**Researcher:** Which surface of the target, a bacterial DUF1653 domain-containing protein, does this antibody Fv cover?

Target: MAYMHKNSKGESYYLHGRMVTLRGGLKLKIFYFARKPKGKDEIEAIPDGYKVVENKRTGLPMLKKAK

Starting Fv: VH: QVQLQQSGPGLVKPSQTLSLTCTVAGGSISSDDYSWSWIRQPAGKGLEWIGRIRGIEITYYNPSLKSRVTISVDTSKNQFSLRLSSVTAEDTAVYYCARDKFDERYRVYVIDVWGKGTTVTVSS VL: AIRMTQSPSSLSASVGDRVTITCQASQDIKNHLNWYQQKPGKAPKLLIYVASNLQTGVPSRFSGSGFGTDFTFTISSLQPEDIATYYCQQEFGGRITFGQGTKLEIK

Folding the sequences together gives this model.
């Protein structure tokens, strides 16, 4: 079950994450919010060490490392 | 087929950092089908989940322990580790490492393999 | 944190008895509940996952049911090898809590 963030405009967004493999085999984790849950990529809760921030104009949420 | 091999000291002095390592045999720690947990059990008491790591940096910690806990992965050694800082006698327990298997139907991780446990005593 | 309350804390039963253990969550966890068996001196073993699914290799006398906050674990006909402590465990929202355990003994 994906973590749901309700933004300041009342819109629901669901947390996702996936690993992408870069050239040379380095793996990079990407977090993103989408309007619908997307199965395999779903993340159940905000991971420790992260916080949600919103784009002030659009209300689009994203994860940012907490200090 | 998968086995979890625990290592680390059985005796730790108060105020020091407890450090335990779990080596995964018969599988890859890097698989996105799995998450890796630490659980502890004081003698004669119940189970307490400490935290888990998914991939190399998606971590979830028990809120009561969060300020003292770090869980990490070393993919080159196929290992994940627990560090618990500032220990007291209350941290004396058997520590288990465990594998959480992703269930595609229900989209959850379920602990399905446990290590044998490491007895850790915190004593001066 | 989501609290899990098991009942009873201990019980004694005879071989062949039907044994029932309950687990209550402090909030709705849907079906995100698992059951474990721990024999003395051993690591826990998964029996039931996601409320009602029997783990591979687990005898069919074990079963689970429930949804929301109230969950039941049943042994239909108790066997001598079922002496153990049983734990429920929730996994709702990525963080785990265990019940306090139920110690099962044979009369």
């Amino acid at each position: 079950m994906a973590y749901m963030h309700k933004n300041s405009k009342g819109e629901s967004y669901y947390l996702h994450g996936r690993m992408v493999t870069l050239r040379g085999g380095l793996k990079l984790k990407i977090f993103y919010f989408a309007r619908k849950p997307k199965g395999k990529d779903e993340i159940e809760a905000i991971p420790d060490g992260y916080k949600v921030v919103e784009n002030k104009r659009t209300g689009l949420p994203m994860l940012k490392k907490a200090k | 087929q998968v086995q979890l091999q625990q290592s680390g000291p059985g005796l730790v002095k108060p105020s020091q950092t407890l450090s335990l390592t779990c080596t995964v045999a018969g599988g890859s720690i890097s698989s996105d089908d799995y998450s890796w947990s630490w659980i502890r059990q004081p003698a004669g008491k119940g189970l307490e989940w400490i935290g888990r790591i998914r991939g190399i940096e998606i971590t979830y910690y028990n809120p009561s322990l969060k300020s003292r806990v770090t869980i990490s992965v070393d993919t080159s050694k196929n290992q994940f580790s627990l560090r618990l800082s500032s220990v007291t006698a209350e941290d004396t327990a058997v520590y288990y490492c465990a594998r959480d298997k992703f269930d595609e139907r229900y989209r959850v991780y379920v602990i399905d393999v446990w290590g044998k446990g490491t007895t850790v005593t915190v004593s001066s | 944190a989501i609290r899990m309350t098991q009942s009873p804390s201990s019980l004694s039963a005879s071989v062949g008895d039907r044994v029932t253990i309950t687990c209550q969550a402090s909030q709705d966890i849907k079906n995100h509940l698992n059951w474990y068996q721990q024999k003395p001196g051993k690591a826990p073993k998964l029996l039931i996952y996601v409320a009602s699914n029997l783990q591979t290799g687990v005898p069919s006398r074990f079963s689970g049911s429930g949804f929301g906050t109230d969950f039941t674990f049943t042994i239909s006909s108790l066997q001598p090898e079922d002496i153990a402590t049983y734990y429920c465990q929730q996994e709702f929202g990525g963080r785990i809590t265990f019940g306090q355990g139920t110690k099962l003994e044979i009369k």

**Modeller:** The site spans the G39 to D48 loop, M1, and strand residues G17 to M19, K29 and F31, though the starting Fv has no reliable pose. Structures and binding effects here, however plausible, are computed rather than measured. Numbering runs sequentially along each chain; antibody residues are marked heavy or light, and all others are the target's.

**Researcher:** Good or bad for binding: heavy E57→Q + Y60→N + Y109→S, whose original contacts are unknown?

**Modeller:** Bad, by prediction. This mutant sheds a charge and two aromatic rings across CDR-H2 and CDR-H3, but it also lacks a dependable pose, so the cause is unclear.

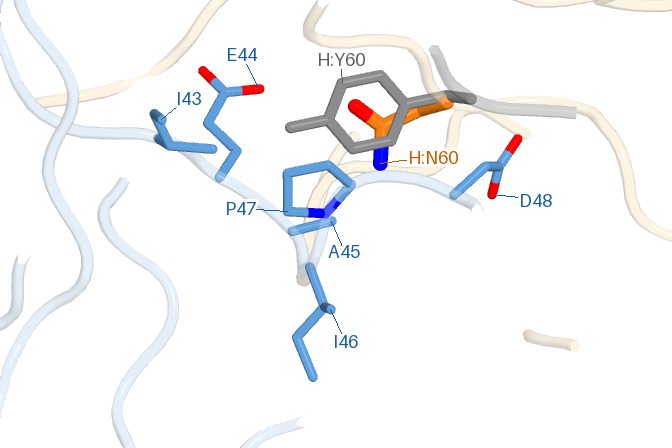
Heavy Y60→N near target I43 to D48, with old side chains gray, new ones orange and target residues blue. Each close-up shows one of several predicted models, with close polar atoms joined by dashes; the description keeps to bonds found in a majority of the models.

**Researcher:** Is complex formation favoured or disfavoured by heavy T59→Q + Y60→E, again without known contacts?

**Modeller:** Disfavoured in the model, and the pose stays uncertain. Another carboxylate may suit this acidic loop poorly, but that is conjecture.

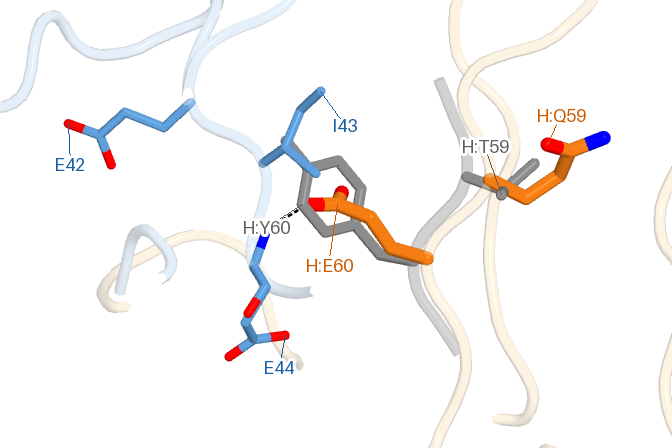
Heavy T59→Q + Y60→E near target E42, I43 and E44, with the old binder overlaid on the new pose.

**Researcher:** Is the Fv a worse binder after heavy Y61→A + light R95→T? Neither original has an established partner.

**Modeller:** Yes, it is predicted to bind worse. A ring and a positive charge go together, with no trustworthy pose to say which matters. The start remains the best design so far.

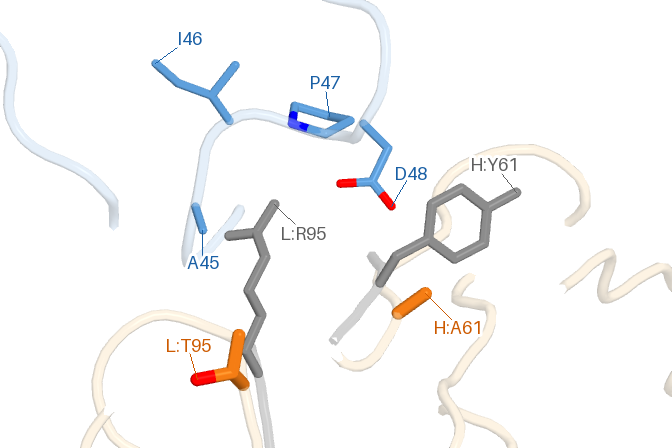
Heavy Y61→A + light R95→T near target A45 to D48.

**Researcher:** How does heavy D100→G + light E91→N compare in affinity? These acids, in CDR-H3 and CDR-L3, also lack known contacts.

**Modeller:** Its predicted affinity is higher, so both mutations carry forward. A pose now emerges, though neither new residue steadily touches the target. Removing two negative charges may ease the approach to the acidic loop.

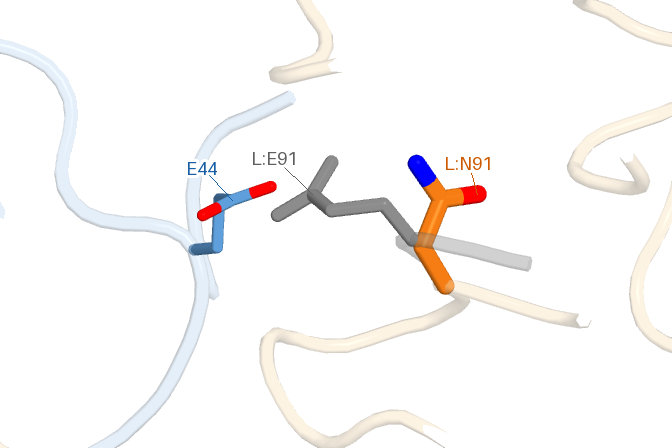
Light E91→N near target E44.

**Researcher:** Heavy R54 now hydrogen-bonds to the E42 backbone, and heavy Y61 packs and bonds with D48. Heavy R107 pairs with E42 and bonds to the M1 backbone. Is heavy R54→V + Y61→H + R107→L good or bad?

**Modeller:** Very bad, computationally, and the pose becomes unreliable. Valine and leucine cannot replace arginine's polar side-chain bonds, a likely cost, though the histidine may contribute.

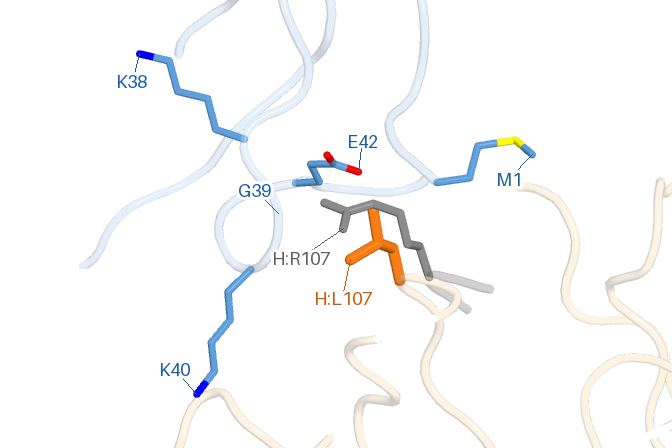
Heavy R107→L near target M1, K40 and E42.

**Researcher:** Does heavy R54→Y + Y109→M favour the complex? The arginine bonds to the E42 backbone, while the tyrosine grazes E44.

**Modeller:** It is predicted to disfavour it, leaving no clear pose. Both replacements of heavy R54 remove a positive charge beside the acidic loop, which suggests a role for that charge, though neither comes alone.

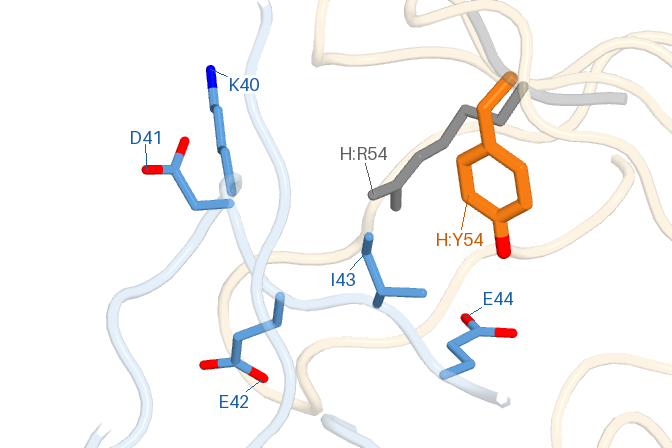
Heavy R54→Y near target K40 to E44.

**Researcher:** Is binding worse after heavy G55→A + V110→I, two positions without steady target contact?

**Modeller:** No, modelled binding improves, and both are kept. The alanine brushes M19 and the isoleucine makes no lasting contact. Heavy R54 gains a salt bridge to E44, heavy E57 a backbone bond to K29, and heavy R107 packing on P37. Lost are heavy E57's bond to Y50, heavy I58's packing on K29 and heavy T59's backbone bond to D48. The extra bulk may reseat the loops.

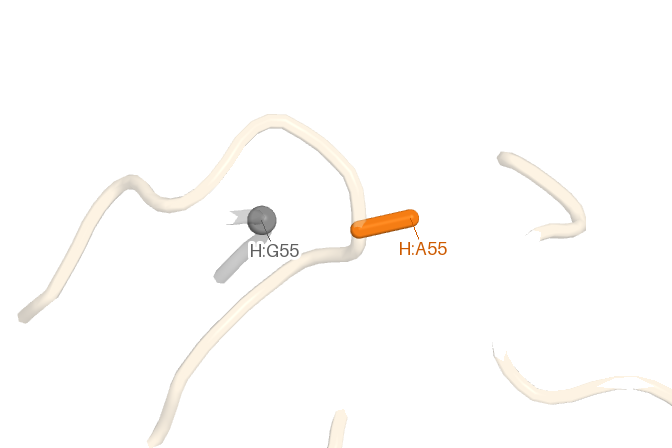
Heavy G55→A, with no target residue close enough to draw.

**Researcher:** How does heavy D32→E + K101→A compare? The CDR-H1 aspartate rests against K40, and the lysine has no regular partner.

**Modeller:** It outperforms the best design so far in prediction and replaces it. The longer glutamate only skims K40, and the alanine has no partner either, so contacts do not explain the gain.

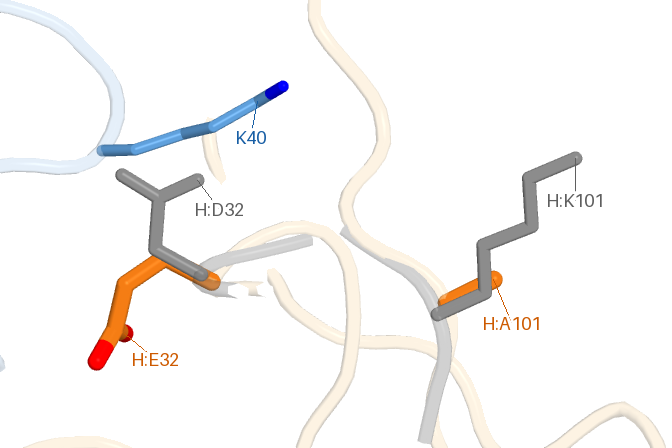
Heavy D32→E + K101→A near target K40.

**Researcher:** Light G94 lightly meets E44. Is light G94→L good or bad?

**Modeller:** Bad for predicted binding. Leucine packs against E44 and A45, while heavy D33 gains K40 and heavy I56 trades M19 for I43. However, light R95 loses its salt bridge to D48, and heavy Y109 leaves E44. The added bulk seems to displace more useful contacts than it supplies.

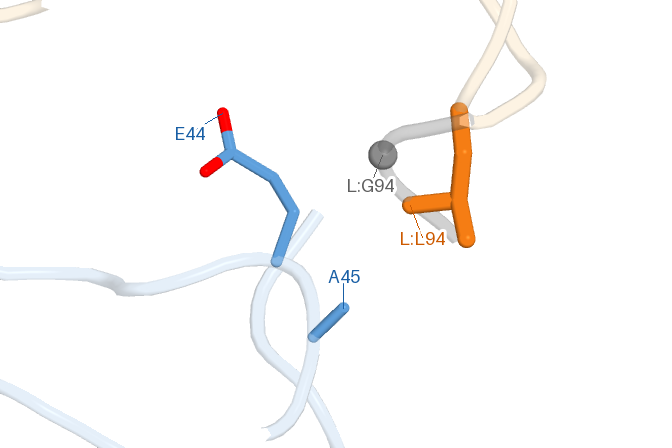
Light G94→L near target E44 and A45.

**Researcher:** Heavy R52 forms a salt bridge with E44. Heavy R107 forms one with E42 and lies against M1 and P37, while heavy V108 grazes M1. Is the complex favoured by heavy R52→Y + R107→W + V108→M?

**Modeller:** It is strongly disfavoured in the prediction, with no credible pose. Aromatic rings cannot form either salt bridge, which probably outweighs any packing they offer.

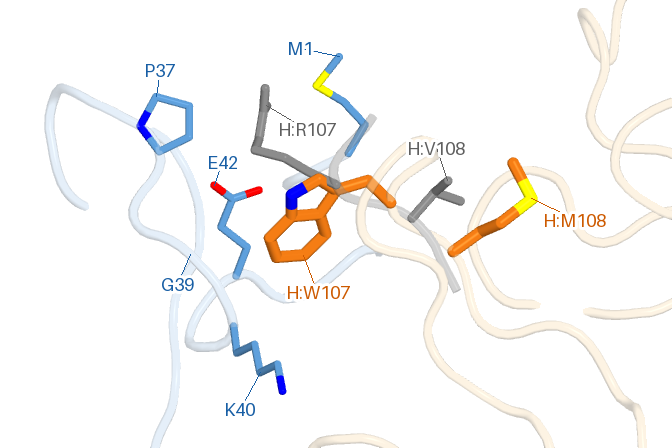
Heavy R107→W + V108→M near target M1, P37 and E42.

**Researcher:** Is the Fv worse after heavy I58→W + Y60→D + light H32→W? The isoleucine sits against F31 and P47, the tyrosine packs on A45 and bonds to its backbone, and the histidine touches M1.

**Modeller:** Yes, far worse by computation. Heavy W58 reaches K29, F31 and I43, and light W32 keeps M1, but heavy D60 holds nothing steadily. Heavy I56 also loses M19, and heavy Y109 loses E44. A short acid presumably cannot reproduce tyrosine's reach and packing, though the tryptophans may share the blame.

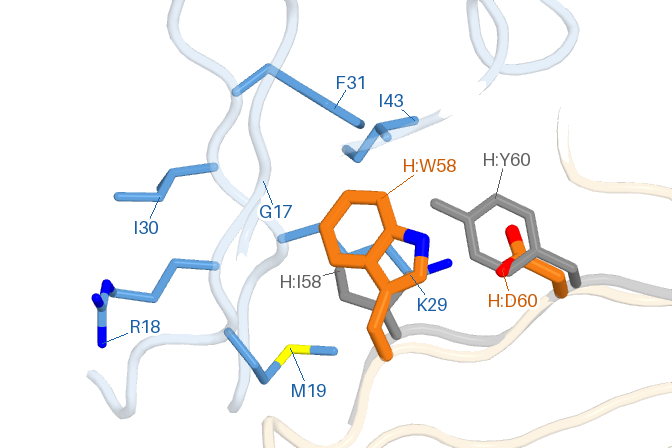
Heavy I58→W + Y60→D near target M19, K29, F31 and I43, with the old binder overlaid on the new pose.

**Researcher:** How does heavy Y60→I + R107→W + light H32→Y compare? The originals engage A45; E42, P37 and M1; and M1, respectively.

**Modeller:** Its expected affinity falls far short, and the pose is uncertain. Isoleucine is hydrophobic but has no hydroxyl, and tryptophan again forfeits the E42 salt bridge. Either could matter.

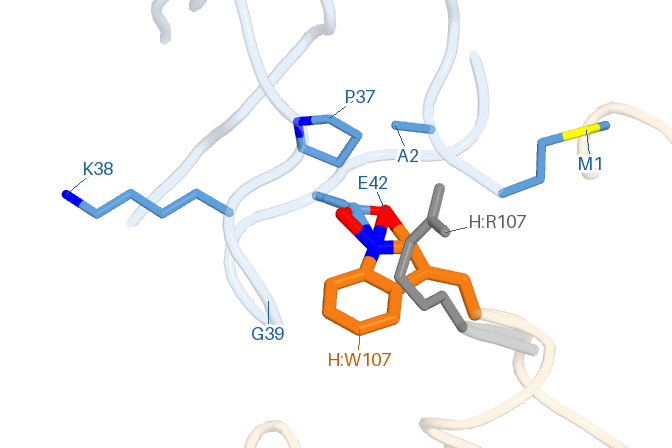
Heavy R107→W near target M1, P37 and E42.

**Researcher:** Heavy F102 in CDR-H3 leans on G39 and K40. Good or bad: heavy F102→G?

**Modeller:** Good, the model predicts, and it carries forward. Glycine makes no steady contact, and K40 loses salt bridges from heavy D33 and E104 and a hydrogen bond from heavy R54. In exchange, heavy T59 and Y61 bond through their backbones to D48, and heavy Y60 packs against P47. Removing the ring apparently lets CDR-H2 settle along the loop's far end.

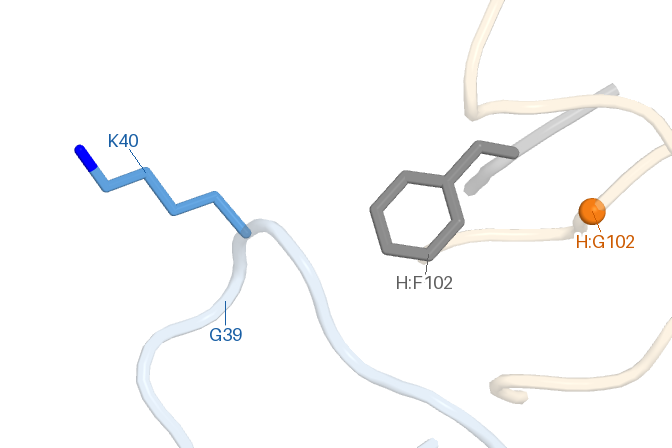
Heavy F102→G near target G39 and K40.

**Researcher:** Is association favoured by heavy I56→Y + light G93→L? The isoleucine packs against R18 and M19, and the glycine just reaches A45.

**Modeller:** It is heavily disfavoured in the model. Both mutations add bulk at the interface, so crowding is plausible, but there is no reliable pose to confirm it.

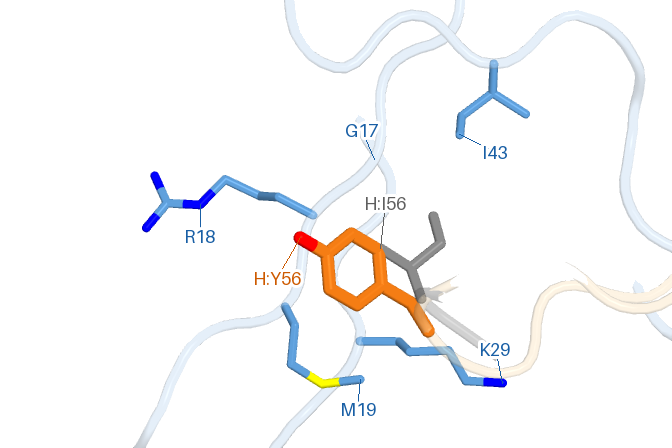
Heavy I56→Y near target R18, M19, K29 and I43.

**Researcher:** Is binding worse after heavy D33→Y + D103→N + light R95→K? Neither aspartate holds the target, while the arginine pairs with D48 and bonds to the I46 backbone.

**Modeller:** No, predicted binding is better, and all three are kept. Lysine retains the D48 salt bridge without the I46 bond, tyrosine brushes G39, and asparagine stays free. Dropping two unpaired acids may reduce repulsion, though no single mutation can claim the gain.

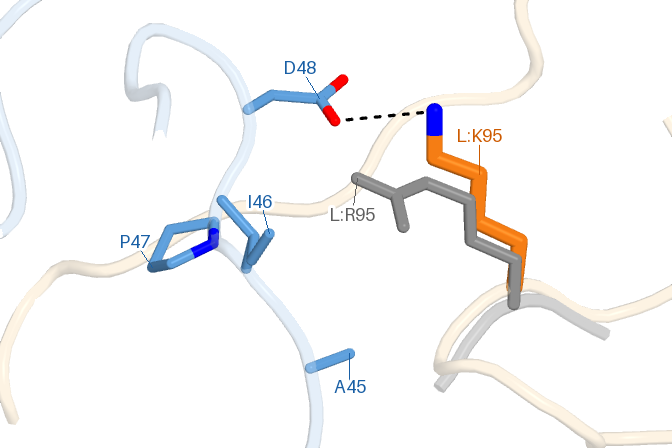
Light R95→K near target A45 to D48.

**Researcher:** How does heavy E32→D + Y33→D + E57→G compare? Heavy E32 bonds to the D41 backbone despite their like charges, and heavy Y33 skims G39. Heavy E57 packs against M19 and makes a backbone bond to K29.

**Modeller:** It falls well short in predicted affinity. Heavy D32 stays near the charge of D41 without the bond, heavy D33 has no steady contact, and heavy G57 only grazes K29. Heavy I56 also loses I43. Uncompensated repulsion and a looser CDR-H2 are both plausible causes.

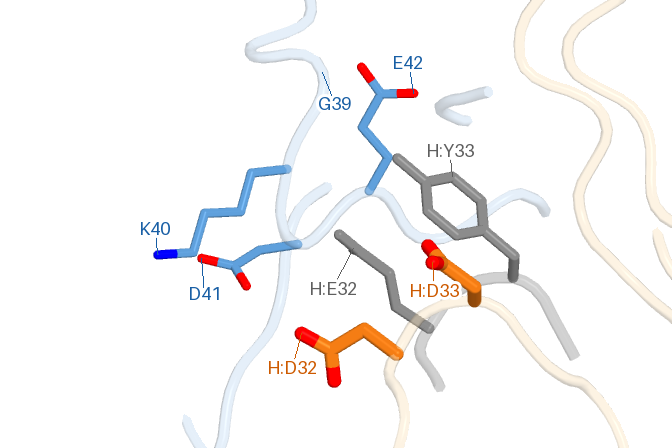
Heavy E32→D + Y33→D near target G39 to E42.

**Researcher:** Which design is best overall, and what does this target want?

**Modeller:** The best carries heavy D32→E + D33→Y + G55→A + D100→G + K101→A + F102→G + D103→N + V110→I and light E91→N + R95→K. It has a confident modelled interface and is predicted to bind far better than the start.

Final Fv: VH: QVQLQQSGPGLVKPSQTLSLTCTVAGGSISSEYYSWSWIRQPAGKGLEWIGRIRAIEITYYNPSLKSRVTISVDTSKNQFSLRLSSVTAEDTAVYYCARGAGNERYRVYIIDVWGKGTTVTVSS VL: AIRMTQSPSSLSASVGDRVTITCQASQDIKNHLNWYQQKPGKAPKLLIYVASNLQTGVPSRFSGSGFGTDFTFTISSLQPEDIATYYCQQNFGGKITFGQGTKLEIK

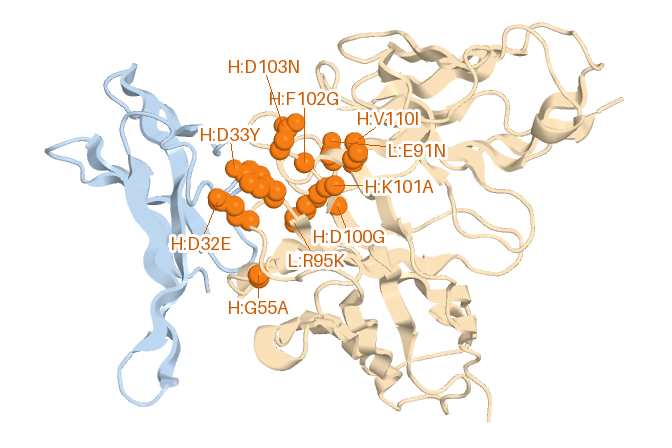
The final complex, with the target pale blue, the binder pale orange and changed side chains as orange spheres.

The predictions favour positive partners for the loop's acids: arginine at heavy 52 and 54 for E44, arginine at heavy 107 for E42, and lysine or arginine at light 95 for D48.

CDR-H2 supplies most of the packing. Isoleucines at heavy 56 and 58 cover I43, F31 and P47, heavy E57 lies against M19, and heavy Y60 provides a ring and a hydrogen bond at A45. The backbones of heavy T59 and Y61 hold D48, while heavy E32 reaches the D41 backbone.

The predictions also favour glycine at heavy 102 and light 94, and fewer unpaired acids in the binding loops. They argue against neutral replacements for the paired arginines, losing heavy Y60, and adding bulk at heavy 56 or light 93, although those lessons rest on combined mutations.